The target is the autoproteolytic subunit of DNA polymerase V from Pseudomonas, an error-prone polymerase that copies past DNA damage.

Target sequence: MNVVSAHPLTPTDQPLQVLAGSVAGGFPSPAADYYEAPISLDVLLNIRAPHVWIVQVEGDSMRDVGIYDGSRLVVDRAITPCSGHIVMAYVDNQPLVKRLARSAGGWQLESANPDYSPIAPSEYGTIEVFGVVTWCLTPHAL

The starting design is a 65-residue minibinder: SEIRKYELEVGGEPIVEIKLFVDSEDQEREFLYEVLKLLLEMIKDEEIREHIKEEMRERGFEVDV

The site centres on the target strand from Val133 to Pro139, flanked by the nonpolar Val65, Ile67 and Ile86 and by a loop and short helix spanning Ala37 to Arg48. The binder's second strand pairs with that strand through backbone hydrogen bonds, while its first helix covers target Trp135. All structures and changes in binding described here are computed, not measured. Each trial is compared with the parent sequence, the best design up to that point.

## Trial 1: Glu41→Lys

Should the binder carry Glu41→Lys, its affinity is predicted to fall. In the parent sequence, this first-helix glutamate hydrogen-bonds to target Ser40 and rests against Ile39 and Val43. The variant cannot be placed reliably, but lysine's side chain cannot accept hydrogen bonds, and its positive charge may be unwelcome here. Glu41 stays.

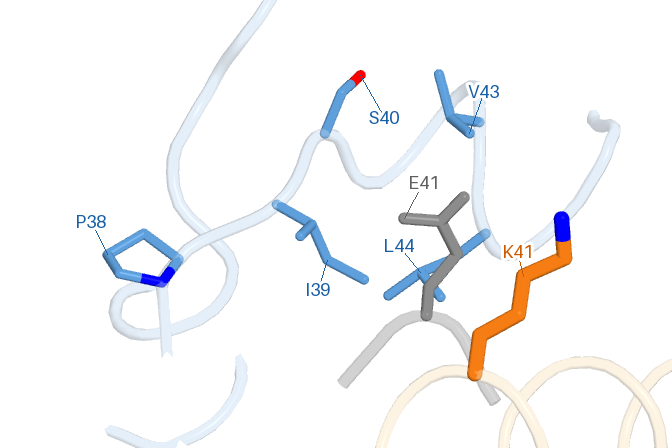
Glu41→Lys, with the old side chain in gray, the new in orange, and target residues including Ile39, Ser40 and Val43 in blue. In every panel, a dashed line is a polar contact in that particular model; the discussion ignores those that don't recur across predictions.

## Trial 2: Lys19→Tyr

If Lys19→Tyr is made, binding is expected to be far poorer. Binder Lys19 lies on the pairing strand, bonded through its backbone to target Cys136 and touching Gly66. No dependable pose emerges for the variant; a rigid ring may not fit where a flexible chain can bend aside. The substitution is dropped.

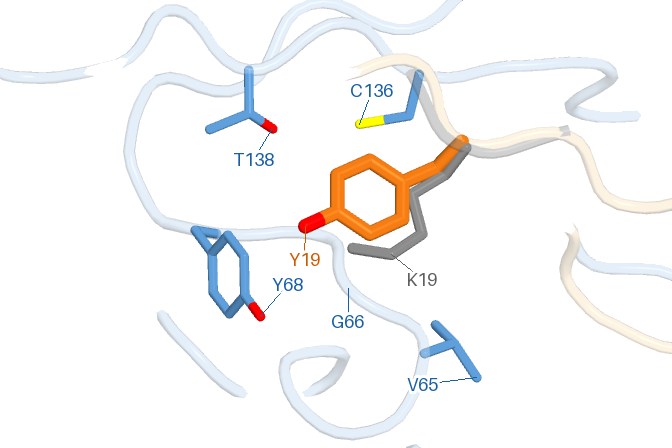
Lys19→Tyr laid onto the parent's pose, near target Val65, Gly66, Tyr68 and Cys136.

## Trial 3: Phe21→Gln

Phe21→Gln on the binder sends predicted binding sharply down. Phe21, on the pairing strand, nestles among target Ile67, Ile86 and Val133 to Cys136, with a backbone bond to Thr134. The variant's placement is uncertain, but a polar amide is probably a poor replacement for a ring in this largely hydrophobic pocket. Phe21 is retained.

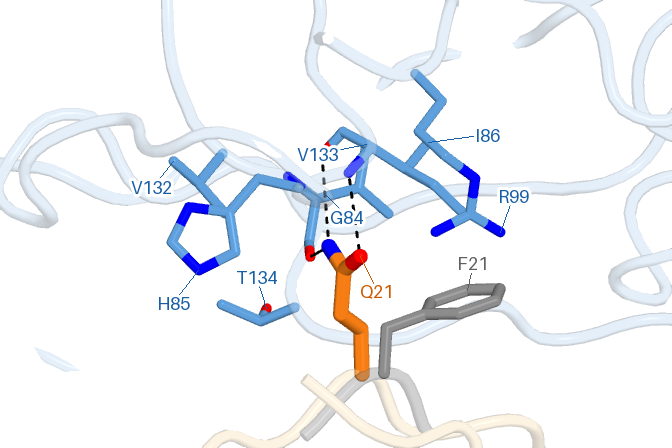
Phe21→Gln beside target His85, Ile86, Val133 and Thr134.

## Trial 4: Pro14→Leu/Val35→Ile/Met42→Phe

The Pro14→Leu/Val35→Ile/Met42→Phe variant is modelled to bind much worse. In the parent, binder Pro14 meets target His140 and Leu142, while the helix residues Val35 and Met42 meet target Trp135 and Tyr35, respectively. All three substitutions add bulk, so crowding is plausible, but there is no trustworthy pose and none can be singled out. The set is discarded.

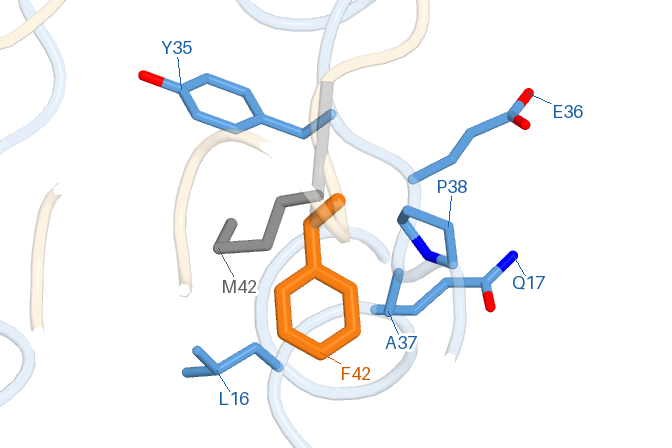
Met42→Phe laid onto the parent's pose, near target Leu16, Tyr35 and Pro38.

## Trial 5: Lys19→Thr

The Lys19→Thr variant's computed affinity appears higher than that of the parent sequence. Threonine keeps the backbone bond to target Cys136 and gives up the contact with Gly66, and the binder shifts. Short, beta-branched residues suit strands, so threonine may steady the pairing without the bulk of lysine or tyrosine. Thr19 is carried forward.

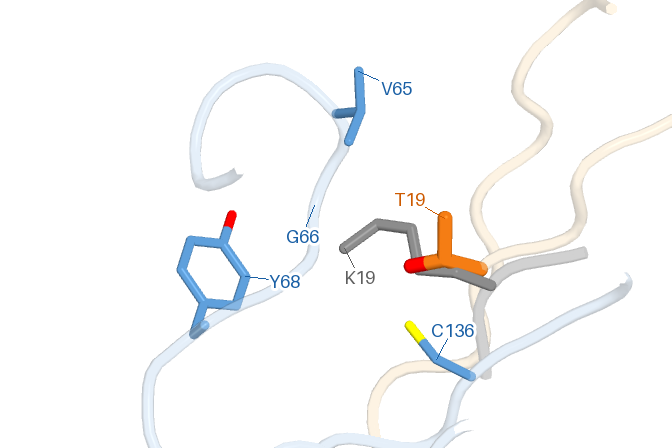
Lys19→Thr with target Val65, Gly66, Tyr68 and Cys136.

## Trial 6: Leu20→Asp/Phe21→Leu/Glu34→Ala

Should the binder carry Leu20→Asp/Phe21→Leu/Glu34→Ala, its predicted affinity drops steeply. In the parent, binder Leu20 lies against target Trp135, Phe21 fills its pocket, and Glu34 only grazes target Ile47. The variant has no reliable placement. A charge beside the tryptophan and an underfilled pocket are both likely costs, though the trial does not separate them. The parent stands.

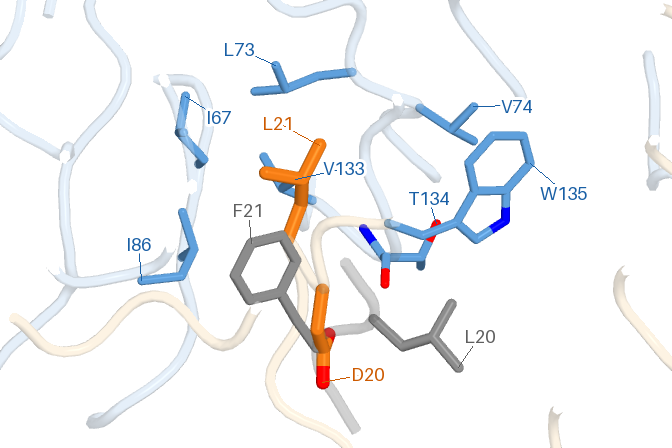
Leu20→Asp/Phe21→Leu laid onto the parent's pose, among target Ile67, Ile86 and Trp135.

## Trial 7: Phe31→Tyr/Val35→Ala

If Phe31→Tyr/Val35→Ala is made, binding is expected to be better. Both helix positions keep their partners: target Thr134 and Trp135 for residue 31, and Trp135 for residue 35. Binder Glu34 now touches and hydrogen-bonds to that tryptophan, and binder Val16 reaches target Thr138. Alanine may let the helix settle closer, but tyrosine could also contribute. Both join the parent sequence.

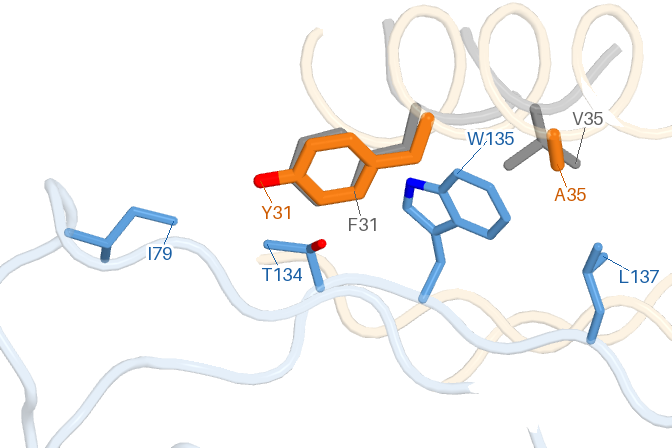
Phe31→Tyr/Val35→Ala with target Ile79, Thr134, Trp135 and Leu137.

## Trial 8: Glu17→Asp/Lys37→Gly/Asp64→Asn

With Glu17→Asp/Lys37→Gly/Asp64→Asn on the binder, modelled binding goes up. On the strand, Asp17 keeps the backbone bond to target Thr138 and adds packing and a hydrogen bond with His140. On the helix, Gly37 loses lysine's contact with target Asn46. Near the C-terminus, Asn64 bonds to the backbone of target Ala37 and Ile39, where aspartate has no steady partner, perhaps because an amide can donate hydrogen bonds.

The binder also shifts, bringing its Tyr33 onto target Val43 and its Leu40 onto target Pro38. The credit cannot be divided, and all three substitutions are kept.

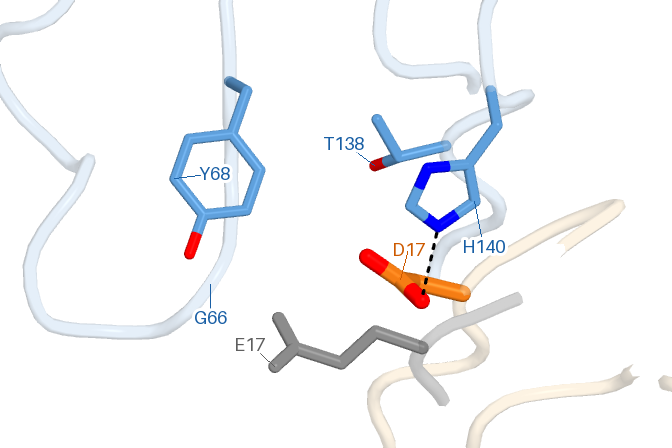
Glu17→Asp near target Tyr68, Thr138 and His140.

## Trial 9: Asp23→Glu/Leu38→Tyr/Glu41→Ser

The Asp23→Glu/Leu38→Tyr/Glu41→Ser variant is predicted to bind about as well as the parent. Tyr38 keeps target Trp135 and trades Ile47 for Ile54, Leu137 and a hydrogen bond to Arg72. However, Glu23 loses the loop's hydrogen bond to target His85, and Ser41 loses the salt bridge that Glu41 now makes with target Arg48. Gains and losses may cancel as the pose moves. Nothing is adopted.

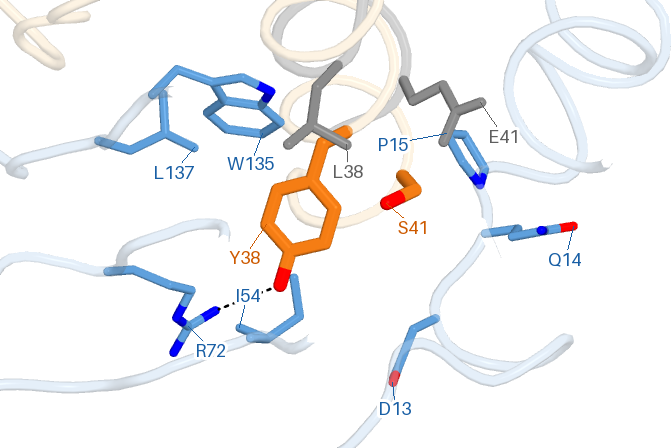
Leu38→Tyr/Glu41→Ser with target Pro15, Ile54, Arg72 and Trp135.

## Trial 10: Lys5→His/Asp17→Gln/Phe21→Tyr

The computed affinity of Lys5→His/Asp17→Gln/Phe21→Tyr seems about the same as the parent's. Tyr21 preserves the pocket contacts and adds a hydrogen bond to the backbone of target Val65, whereas Gln17 lets go of target His140. Binder position 5, on the first strand, remains peripheral. The pocket apparently accepts either ring, but the parent is unchanged.

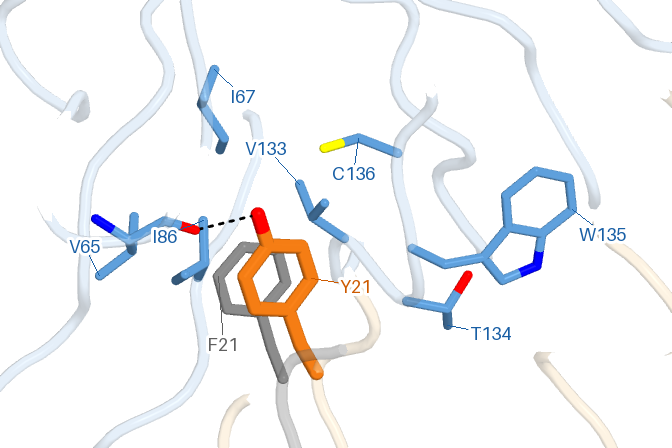
Phe21→Tyr among target Val65, Ile67, Ile86 and Val133.

## Trial 11: Leu38→Tyr/Met42→Leu

Should the binder carry Leu38→Tyr/Met42→Leu, its affinity is predicted to hold steady. Tyr38 stays on target Trp135 and leaves Ile47 for Leu9, Ile54, Leu137 and a hydrogen bond with Arg72. Leu42 merely brushes that arginine, replacing a methionine with no lasting contact. The contacts do not explain why the wider reach brings no gain, and neither substitution is kept.

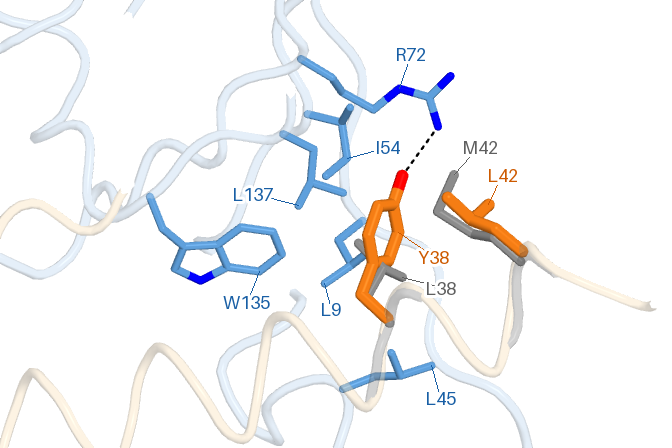
Leu38→Tyr/Met42→Leu near target Leu9, Ile54, Arg72 and Trp135, with the parent laid onto the new pose.

## Trial 12: Thr19→Ser/Ala35→Glu/Val63→Thr

If Thr19→Ser/Ala35→Glu/Val63→Thr is made, binding is expected to be much poorer. In the parent, binder Thr19 pairs with target Cys136, Ala35 sits against target Trp135, and the loop residue Val63 skims target Pro38. With no credible pose, the causes are conjecture: glutamate may force charge into a tight nonpolar contact, and serine may weaken the strand. All three are dropped.

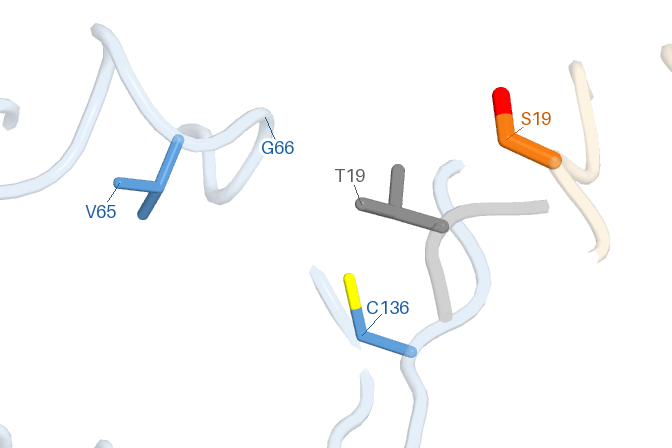
Thr19→Ser laid onto the parent's pose, beside target Val65, Gly66 and Cys136.

## Trial 13: Ser1→Ala/Glu30→Ser/Leu38→Gln

Ser1→Ala/Glu30→Ser/Leu38→Gln on the binder brings predicted binding down. Ala1 loses serine's hydrogen bonding to target Gly84, and Gln38 keeps target Trp135 but loses Ile47. Binder position 30 is marginal either way. The pose shifts, breaking contacts that include binder Glu41's salt bridge to target Arg48. A polar residue at 38 or a loosened N-terminus could be responsible, and the parent is retained.

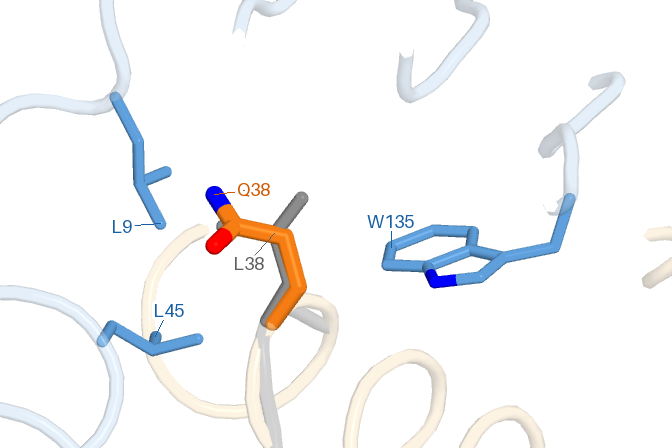
Leu38→Gln near target Leu9, Leu45 and Trp135, with the parent laid onto the new pose.

## Trial 14: Met42→Leu

The Met42→Leu variant is modelled to bind about equally well. Neither side chain holds a lasting target contact from this helix position, which probably explains the indifference. Binder Met56 newly meets target Ile39, without evident benefit. Met42 stays.

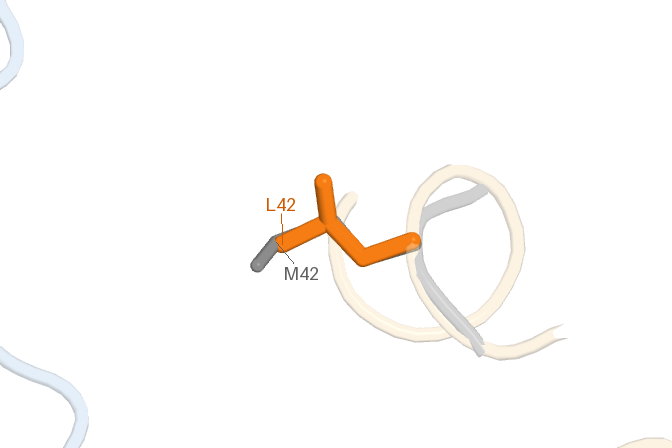
Met42→Leu, with no target residue close enough to draw.

## Trial 15: Leu38→Tyr

On its own, Leu38→Tyr seemingly leaves computed affinity where it is. The ring keeps target Trp135 and exchanges Ile47 for Leu9, Ile54 and Leu137, this time without bonding to Arg72. Leucine may already cover enough of this hydrophobic patch, and it remains in the parent sequence.

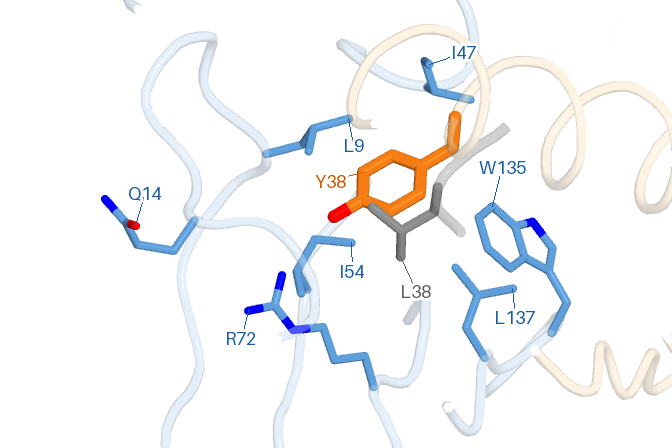
Leu38→Tyr among target Leu9, Ile47, Ile54, Trp135 and Leu137.

## Trial 16: Gly37→Ile

Should the binder carry Gly37→Ile, its affinity is expected to stay level. Glycine scarcely reaches target Ile39, whereas isoleucine lies against Val43 and Leu44 on the target's helix. Binder Leu40 meanwhile loses target Pro38, so one nonpolar contact may simply replace another. Gly37 is kept.

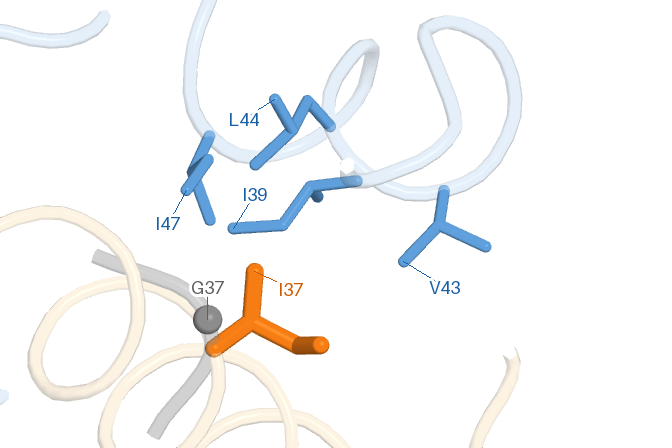
Gly37→Ile with target Ile39, Val43, Leu44 and Ile47.

## Trial 17: Val16→Leu/Leu38→Phe

If Val16→Leu/Leu38→Phe is made, predicted binding is comparable. On the strand, Leu16 keeps target Leu137 and Pro139 but loses Thr138. Phe38 keeps target Ile47 and Trp135 and adds Leu9 and Leu137. Both positions remain hydrophobic, which may matter more than their exact shape. Neither substitution is adopted.

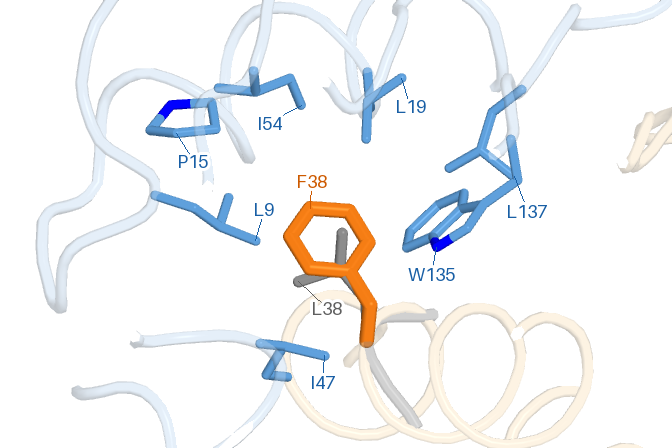
Leu38→Phe near target Leu9, Ile47, Trp135 and Leu137, with the parent laid onto the new pose.

## The resulting design

The best design overall comes from trial 8 and carries Glu17→Asp/Lys19→Thr/Phe31→Tyr/Val35→Ala/Lys37→Gly/Asp64→Asn. It is predicted to bind far better than the start, and its interface is modelled with confidence.

Final sequence: SEIRKYELEVGGEPIVDITLFVDSEDQEREYLYEALGLLLEMIKDEEIREHIKEEMRERGFEVNV

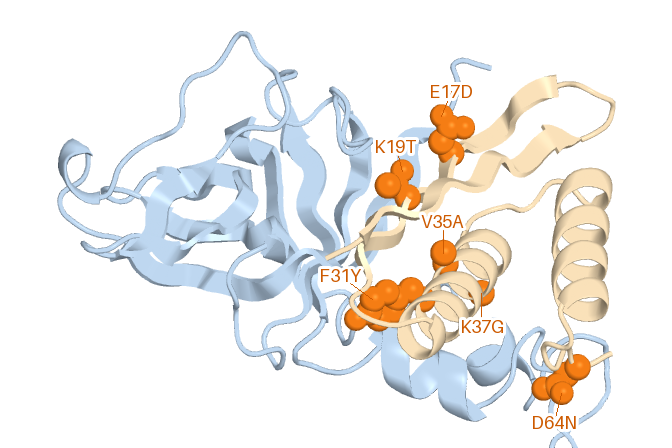
The final complex, with the target pale blue, the binder pale orange and the side chains that differ from the start as orange spheres.

## What this target wants

The predictions favor a binder strand whose positions 15, 17, 19 and 21 pair with the backbone of target His140, Thr138, Cys136 and Thr134. Binder position 21 does best with an aromatic ring in the pocket by target Ile67 and Ile86, and position 19 with a compact threonine, the only improvement traced to a single substitution.

Around target Trp135, they favor largely nonpolar cover from the binder: leucine at 20, an aromatic at 31, a small residue at 35, and leucine, phenylalanine or tyrosine at 38. At the rim, the favored design uses Asp17 to reach target His140, Glu41 to pair with target Arg48, and Asn64 to bond to the target's loop backbone, although the individual worth of these contacts is unresolved.

The clearest things to avoid on the binder are glutamine at 21, tyrosine at 19 and lysine at 41. Combined substitutions also cast suspicion on charge at 20, leucine at 21, charge or extra bulk at 35, and glutamine at 38. Larger side chains at 37 or 38 reach more of the target without improving predicted binding.